Target, a DUF2202 domain-containing protein from Methylacidimicrobium tartarophylax (possibly one domain of it): MPIGAIGKDFEITDTQPLTEAERQGLAEALDDEYKTRATYARVIEDFGGVRAFVNIVEAEKRYISALLGLFERYDIAPPSDRWTGAPPRFLSLLEACNKAVQAETDNVAIYDRVLKTSTRADILSVYHAWREASLDRHLPAFRRCAERKGQ

Starting design, a 73-residue minibinder: MSEEEKKKDKKKLVELMKKRVKKLLPKLPPQYRDILEFAFESFVNAPLDEYRKRFEELFELVKQFEEEVKKKR

Predicted structure:
Amino acid sequence: MPIGAIGKDFEITDTQPLTEAERQGLAEALDDEYKTRATYARVIEDFGGVRAFVNIVEAEKRYISALLGLFERYDIAPPSDRWTGAPPRFLSLLEACNKAVQAETDNVAIYDRVLKTSTRADILSVYHAWREASLDRHLPAFRRCAERKGQ
Amino acid sequence: MSEEEKKKDKKKLVELMKKRVKKLLPKLPPQYRDILEFAFESFVNAPLDEYRKRFEELFELVKQFEEEVKKKR
Repeated sequence: MPIGAIGKDFEITDTQPLTEAERQGLAEALDDEYKTRATYARVIEDFGGVRAFVNIVEAEKRYISALLGLFERYDIAPPSDRWTGAPPRFLSLLEACNKAVQAETDNVAIYDRVLKTSTRADILSVYHAWREASLDRHLPAFRRCAERKGQ
Repeated sequence: MSEEEKKKDKKKLVELMKKRVKKLLPKLPPQYRDILEFAFESFVNAPLDEYRKRFEELFELVKQFEEEVKKKR
């Protein structure tokens, strides 16, 4: 057992276990991102490489990677992906764009809540980045998609 | 601090952190690269009334990852 000064040099803020609220927040965030990735992948399968869906599903893969990294850092089990193959197929691309608008709106609301569950820099930074991506980039892109297809 | 002063301060901090993040990224496993890249994005896109808090979050994370890289080596 090292002397306290040496132990302090090797103990960083990410060694403390997550609270239950933090763990549940990460799990809720990951489950939602699995859902949105599966939904957008289904749209691409059904309607082809619509730019908004292609770009955003690639960003989802990277964000899910970051979330899984946080589960690894804090030694907690992530929920399994229950959404691959699960979303309904859409009747039209307009319906898919409208569903995407709703999904991104719901994402923002989730992050508004889970941001309040933690003060940890790694968790907060990842939540902020994706909340802002959803609000400032994904929502406008899917709204433009819906407007063009509803004409 | 005026909005003009905040913009200049933020720009300076973005350039400093960009250099540090760029040096650190290739030393990290892929999922940690994704964490750090999103953290940098969070700071870069931060509103002027929040950018210092986001800088503090990014800086703390960078220090944690730099220390972890040293331990692995």

The site is mostly helical. Binder helix 2 lies across target Y63, A66, G69, L70, V126 and A129, with charged R62 and R137 alongside. Binder helix 3 reaches target R73 and the stretch from A121 to E132. All structures and binding outcomes here are predictions, with no measured affinities behind them. Each mutant is built on and compared with the template, meaning the best design so far.

Once F38H/Q64V is made, the predicted interaction is severely undermined. Binder F38 packs against target R62, Y63, A66, A129 and W130, while the smaller, more polar histidine misses A66 and W130. Binder D34 also loses its salt bridge to target R62. Position 64 only grazes the target either way, so polarity at 38 is the likelier cause.

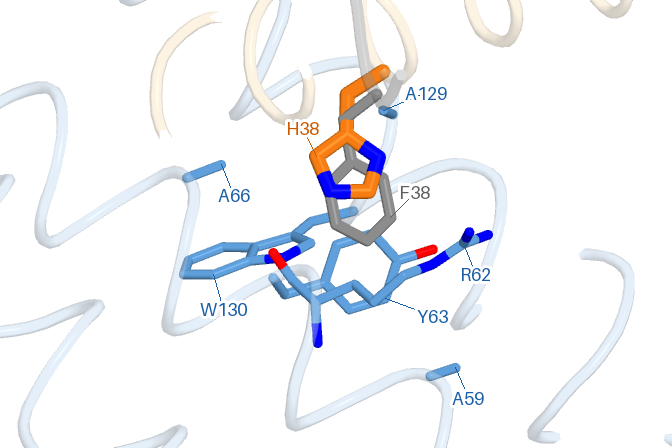
F38H beside target Y63, A66, A129 and W130, with the old side chain gray, the new one orange and target residues blue. In every panel, a dashed line is a polar contact in that particular model; the discussion ignores those that don't recur across predictions.

The F38Y/R54Y mutant underperforms the template in predicted binding. Y38 hydrogen-bonds to the backbone of target Y63 but loses W130. Y54 packs against and hydrogen-bonds to target H128, but cannot keep arginine's salt bridge to E132. The new hydrogen bonds apparently do not repay the losses.

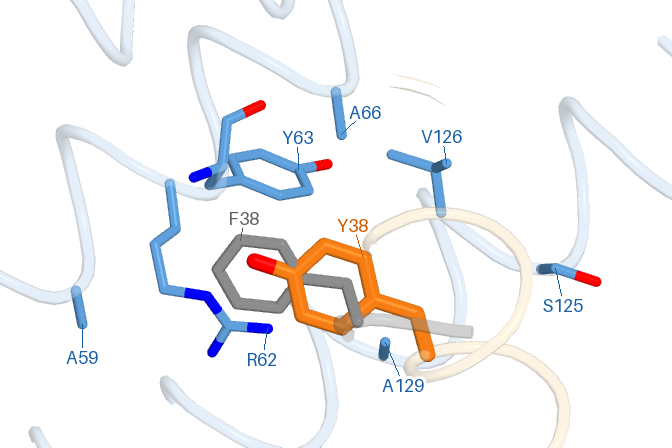
F38Y with target R62, Y63, A66 and A129.

Computationally, the binder carrying Y32R/R54Q binds far less favorably than the template, with no reliable placement on the target. Binder Y32 normally rests on target G69 and R73, where an arginine would meet a like charge. Glutamine at 54 gives up the charge that pairs with target E132. Either could be responsible.

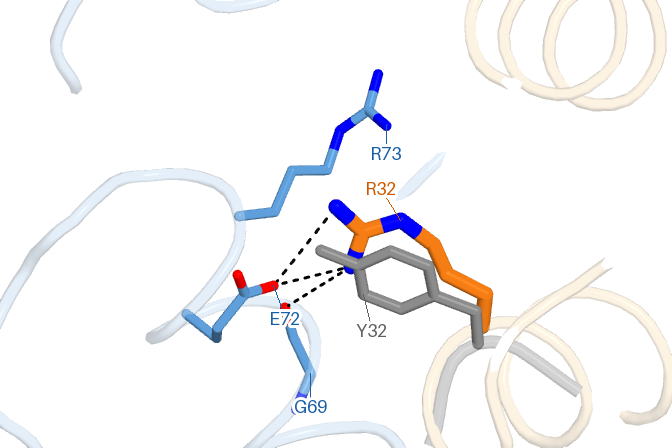
Y32R with target G69, E72 and R73.

Modelled with the target, A39D/L61M seems a much weaker binder, and its position is uncertain. Binder A39 just brushes target S125, and L61 packs against D122. Aspartate may put a charge in a sheltered spot, and flexible methionine may fit less well than leucine.

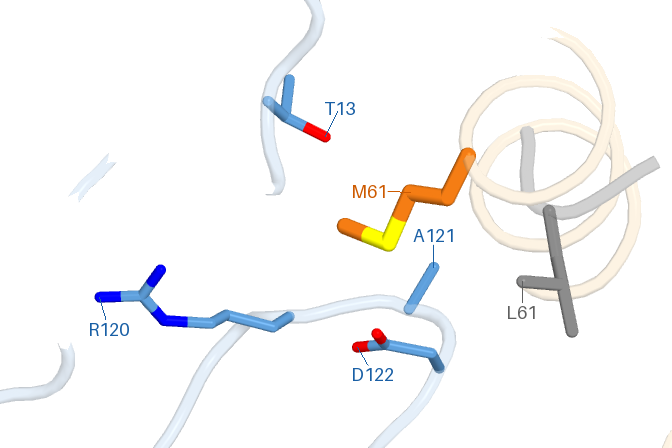
L61M laid onto the template's pose, near target A121 and D122.

With F38L/L61V, the predicted interaction is strengthened. L38 keeps target Y63 and A129 and adds V126, but gives up R62, A66 and W130. V61 touches target A121 as well as D122. Binder E41 switches its salt bridge from target R137 to R62, which D34 releases. Compact hydrophobic side chains may let the helices settle better, though neither mutation is tested alone. This mutant becomes the template.

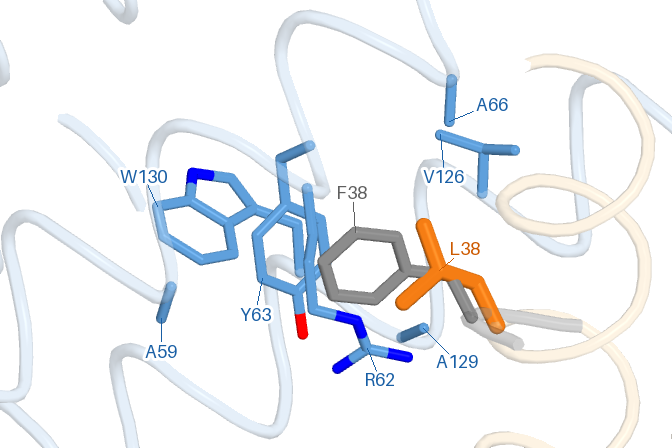
F38L with target Y63, V126, A129 and W130.

Predicted binding of I35F/V61K falls far short of the template's, and no dependable complex emerges. Binder I35 nestles among target A66, G69, L70 and V126, where a rigid ring may not fit. Lysine replaces the compact valine on target A121 and D122 with a long, charged chain.

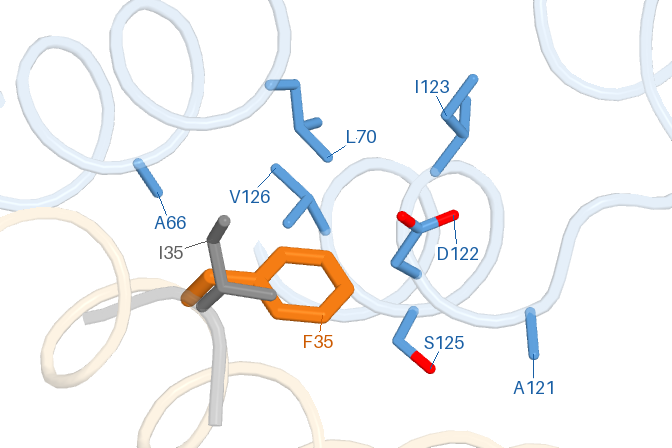
I35F laid onto the template's pose, near target A66, L70 and V126.

In the calculations, I35M/S42H binds much less favorably than the template. M35 keeps isoleucine's partners. H42 retains serine's contact with target A129, adds H128 and hydrogen-bonds to E132, while binder L38 loses A129. The contacts do not readily explain so large a drop, though histidine may crowd its neighbors.

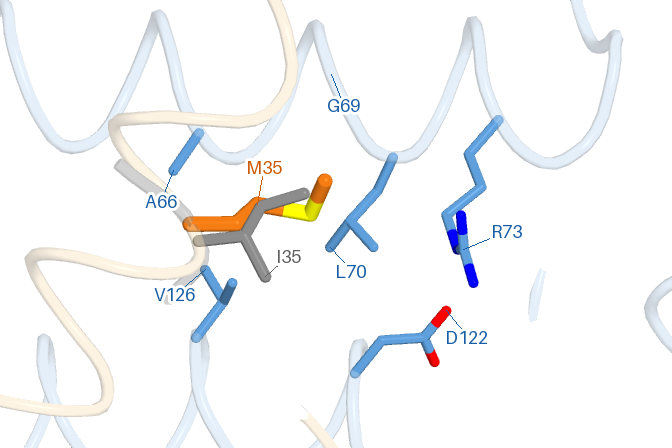
I35M with target A66, G69, L70 and V126.

The modelled E57L/K72R mutant appears to be a stronger binder. Binder E57 packs against target L124, and leucine covers both L124 and A121, a nonpolar patch that plausibly suits it better than a carboxylate. Binder K72 barely reaches target D9, and R72 makes no lasting contact. That points to L57 without isolating it. Both mutations are carried into the new template.

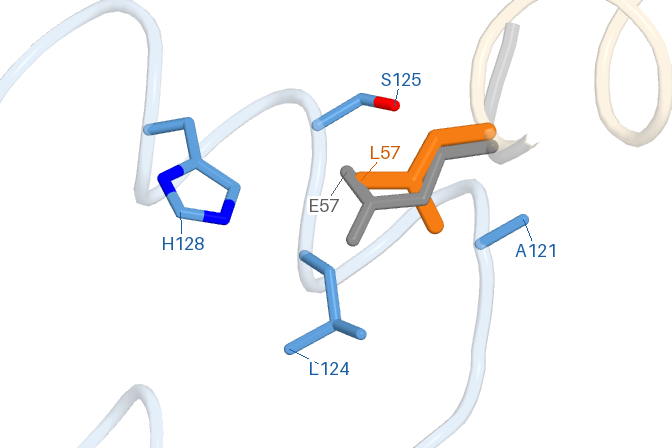
E57L with target A121, L124, S125 and H128.

After L38F/K71R, the predicted interaction is preserved. Restoring phenylalanine adds target R62, A66 and W130 to leucine's Y63 and A129. Binder position 71 goes from no stable contact to grazing target T13. The broader packing brings no evident gain, and the template stays.

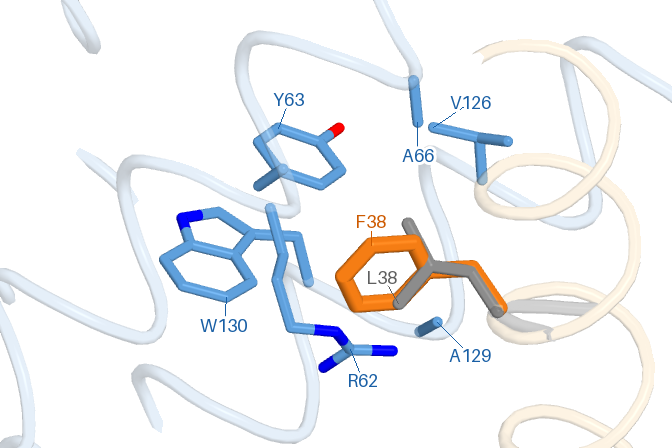
L38F with target R62, Y63, A66, A129 and W130.

The predicted binding of L38F/E56K parallels the template's. F38 makes the same additions and also reaches target V126, while binder position 56 stays off the target with either charge. Leucine and phenylalanine thus look interchangeable here, hinting that the earlier F38L/L61V gain owes something to valine.

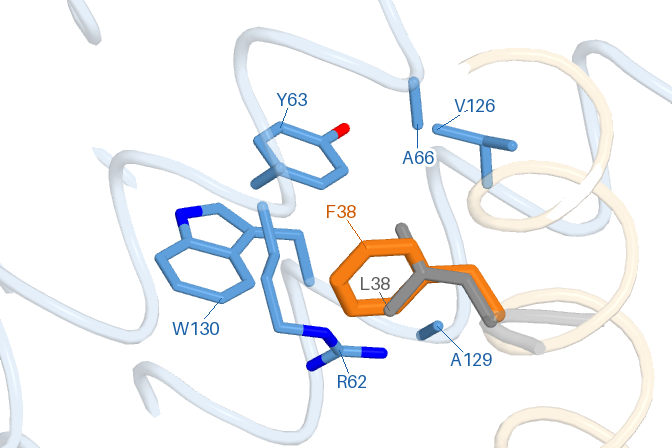
L38F with target Y63, A66, V126, A129 and W130.

Computationally, L16I/Q31R binds comparably to the template. Position 16, in binder helix 1, has no steady target contact either way. R31 keeps glutamine's contact with target G69 and trades the hydrogen bond to E72 for packing on L68, so that bond seems replaceable.

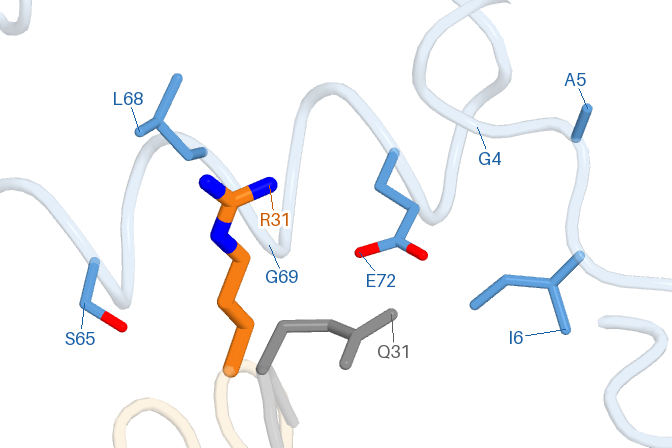
Q31R with target L68, G69 and E72.

In the modelled complex, Y32H/L38N looks a far weaker binder. H32 stays on target R73 and gains a hydrogen bond to E72. N38 keeps target A129 but loses Y63, and binder I35 loses V126. As with histidine at 38, a polar side chain on this hydrophobic surface is the likely problem, though Y32H may contribute.

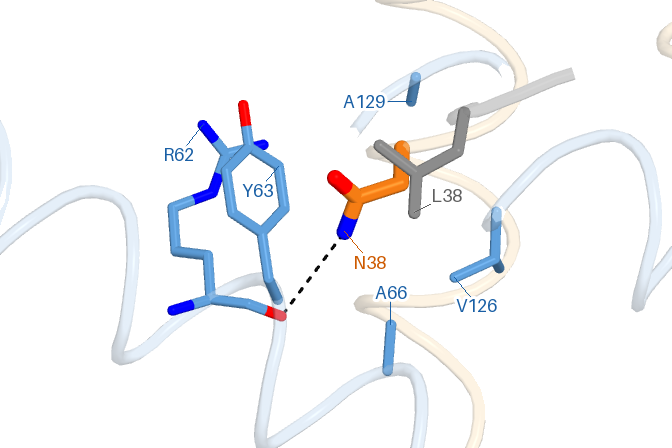
L38N with target Y63, A66, V126 and A129.

Making Q64A/E68Y leaves the predicted interaction about as it is. Binder Q64 skims target R73 and D122, whereas alanine packs against T13. Y68 loses glutamate's salt bridge to target R73 and finds no steady partner. That bridge appears dispensable, unless the new packing offsets its loss.

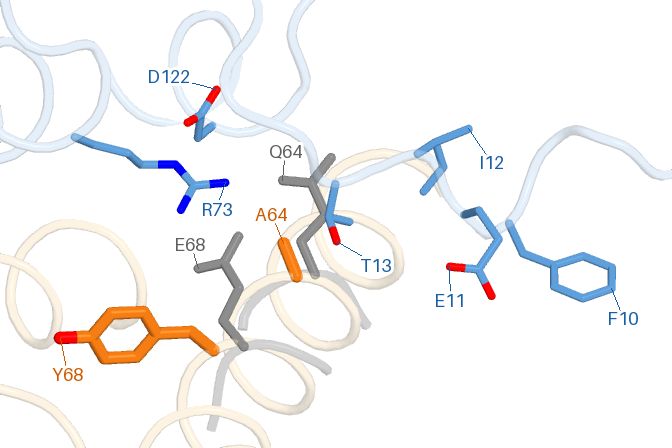
Q64A/E68Y with target I12, T13, R73 and D122.

The E60D/V69I mutant matches the template in predicted binding. Shortening binder E60 nearly removes its contact with target A121. Binder V69 has no steady partner, while isoleucine reaches target F10, as do binder L28 and F65. These peripheral changes seem minor, or cancel out.

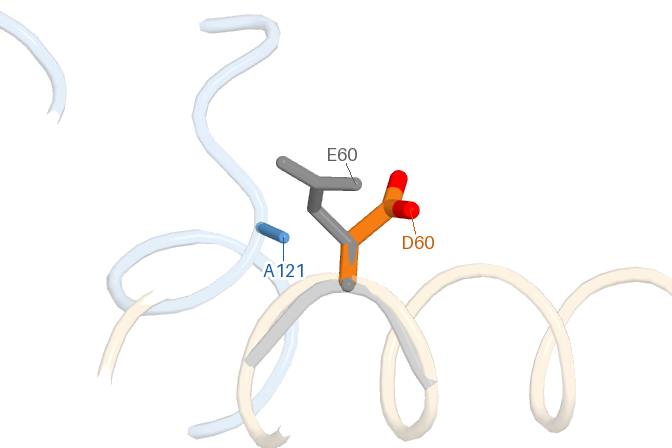
E60D with target A121.

By calculation, the binder carrying E41D/E60V binds about as well as the template. D41 keeps the salt bridge to target R62, and V60 packs against target A121 as glutamate does. The shorter acid apparently suffices at 41, and position 60 seems not to need a charge.

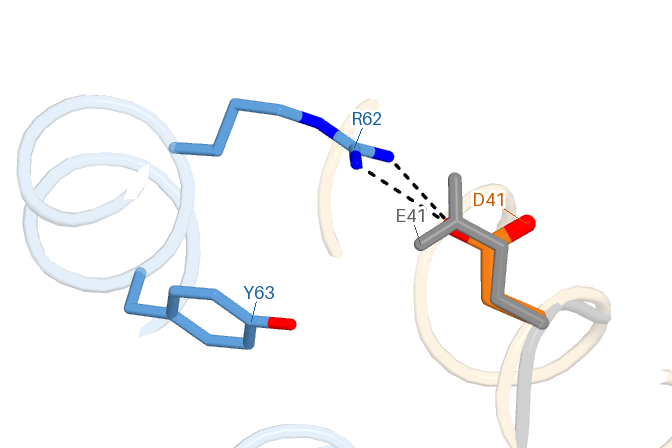
E41D with target R62 and Y63.

Modelled against the target, A39Y/V61A is seemingly a much weaker binder, with no trustworthy pose. Tyrosine adds a large ring where binder A39 lies close to target S125. Alanine removes the branches with which binder V61 meets target A121 and D122. Crowding, lost packing or both could account for it.

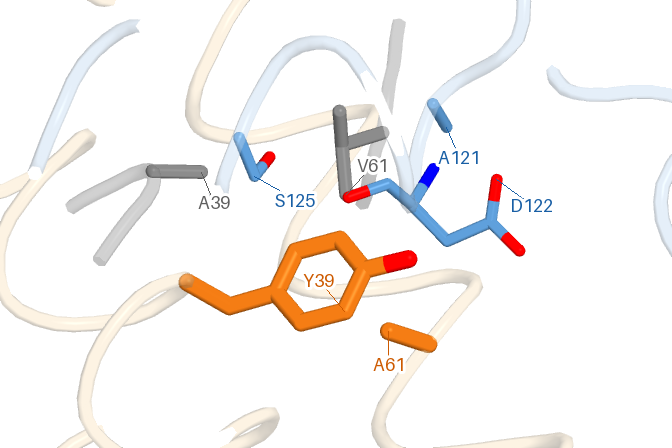
A39Y/V61A with target A121, D122 and S125.

The best design overall carries F38L/E57L/L61V/K72R. It is predicted to bind better than the starting design, and its interface is modelled with confidence.

Final design: MSEEEKKKDKKKLVELMKKRVKKLLPKLPPQYRDILELAFESFVNAPLDEYRKRFELLFEVVKQFEEEVKKRR

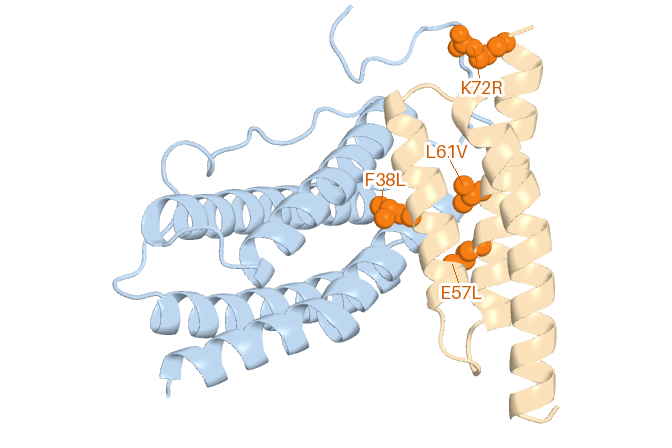
The final complex, with the target pale blue, the binder pale orange and side chains that differ from the start as orange spheres.

The predictions favor a snug hydrophobic center: binder I35 among target A66, G69, L70 and V126, and leucine or phenylalanine at 38 against Y63 and A129. On helix 3, they favor leucine at 57 over target A121 and L124, and valine at 61 against A121 and D122. Around this center, the best design keeps binder Y32 on target R73, acids at 37 and 41 facing R62, and R54 against H128 and E132. Binder positions 31, 60 and 68 appear more forgiving.

Mutations come in pairs, so individual preferences remain inferences. The predictions argue against polar groups at 38, enlarging A39 or S42, replacing Y32, I35 or R54, and long or very small side chains at 61. Extra contacts or hydrogen bonds alone do not guarantee better predicted binding to this target.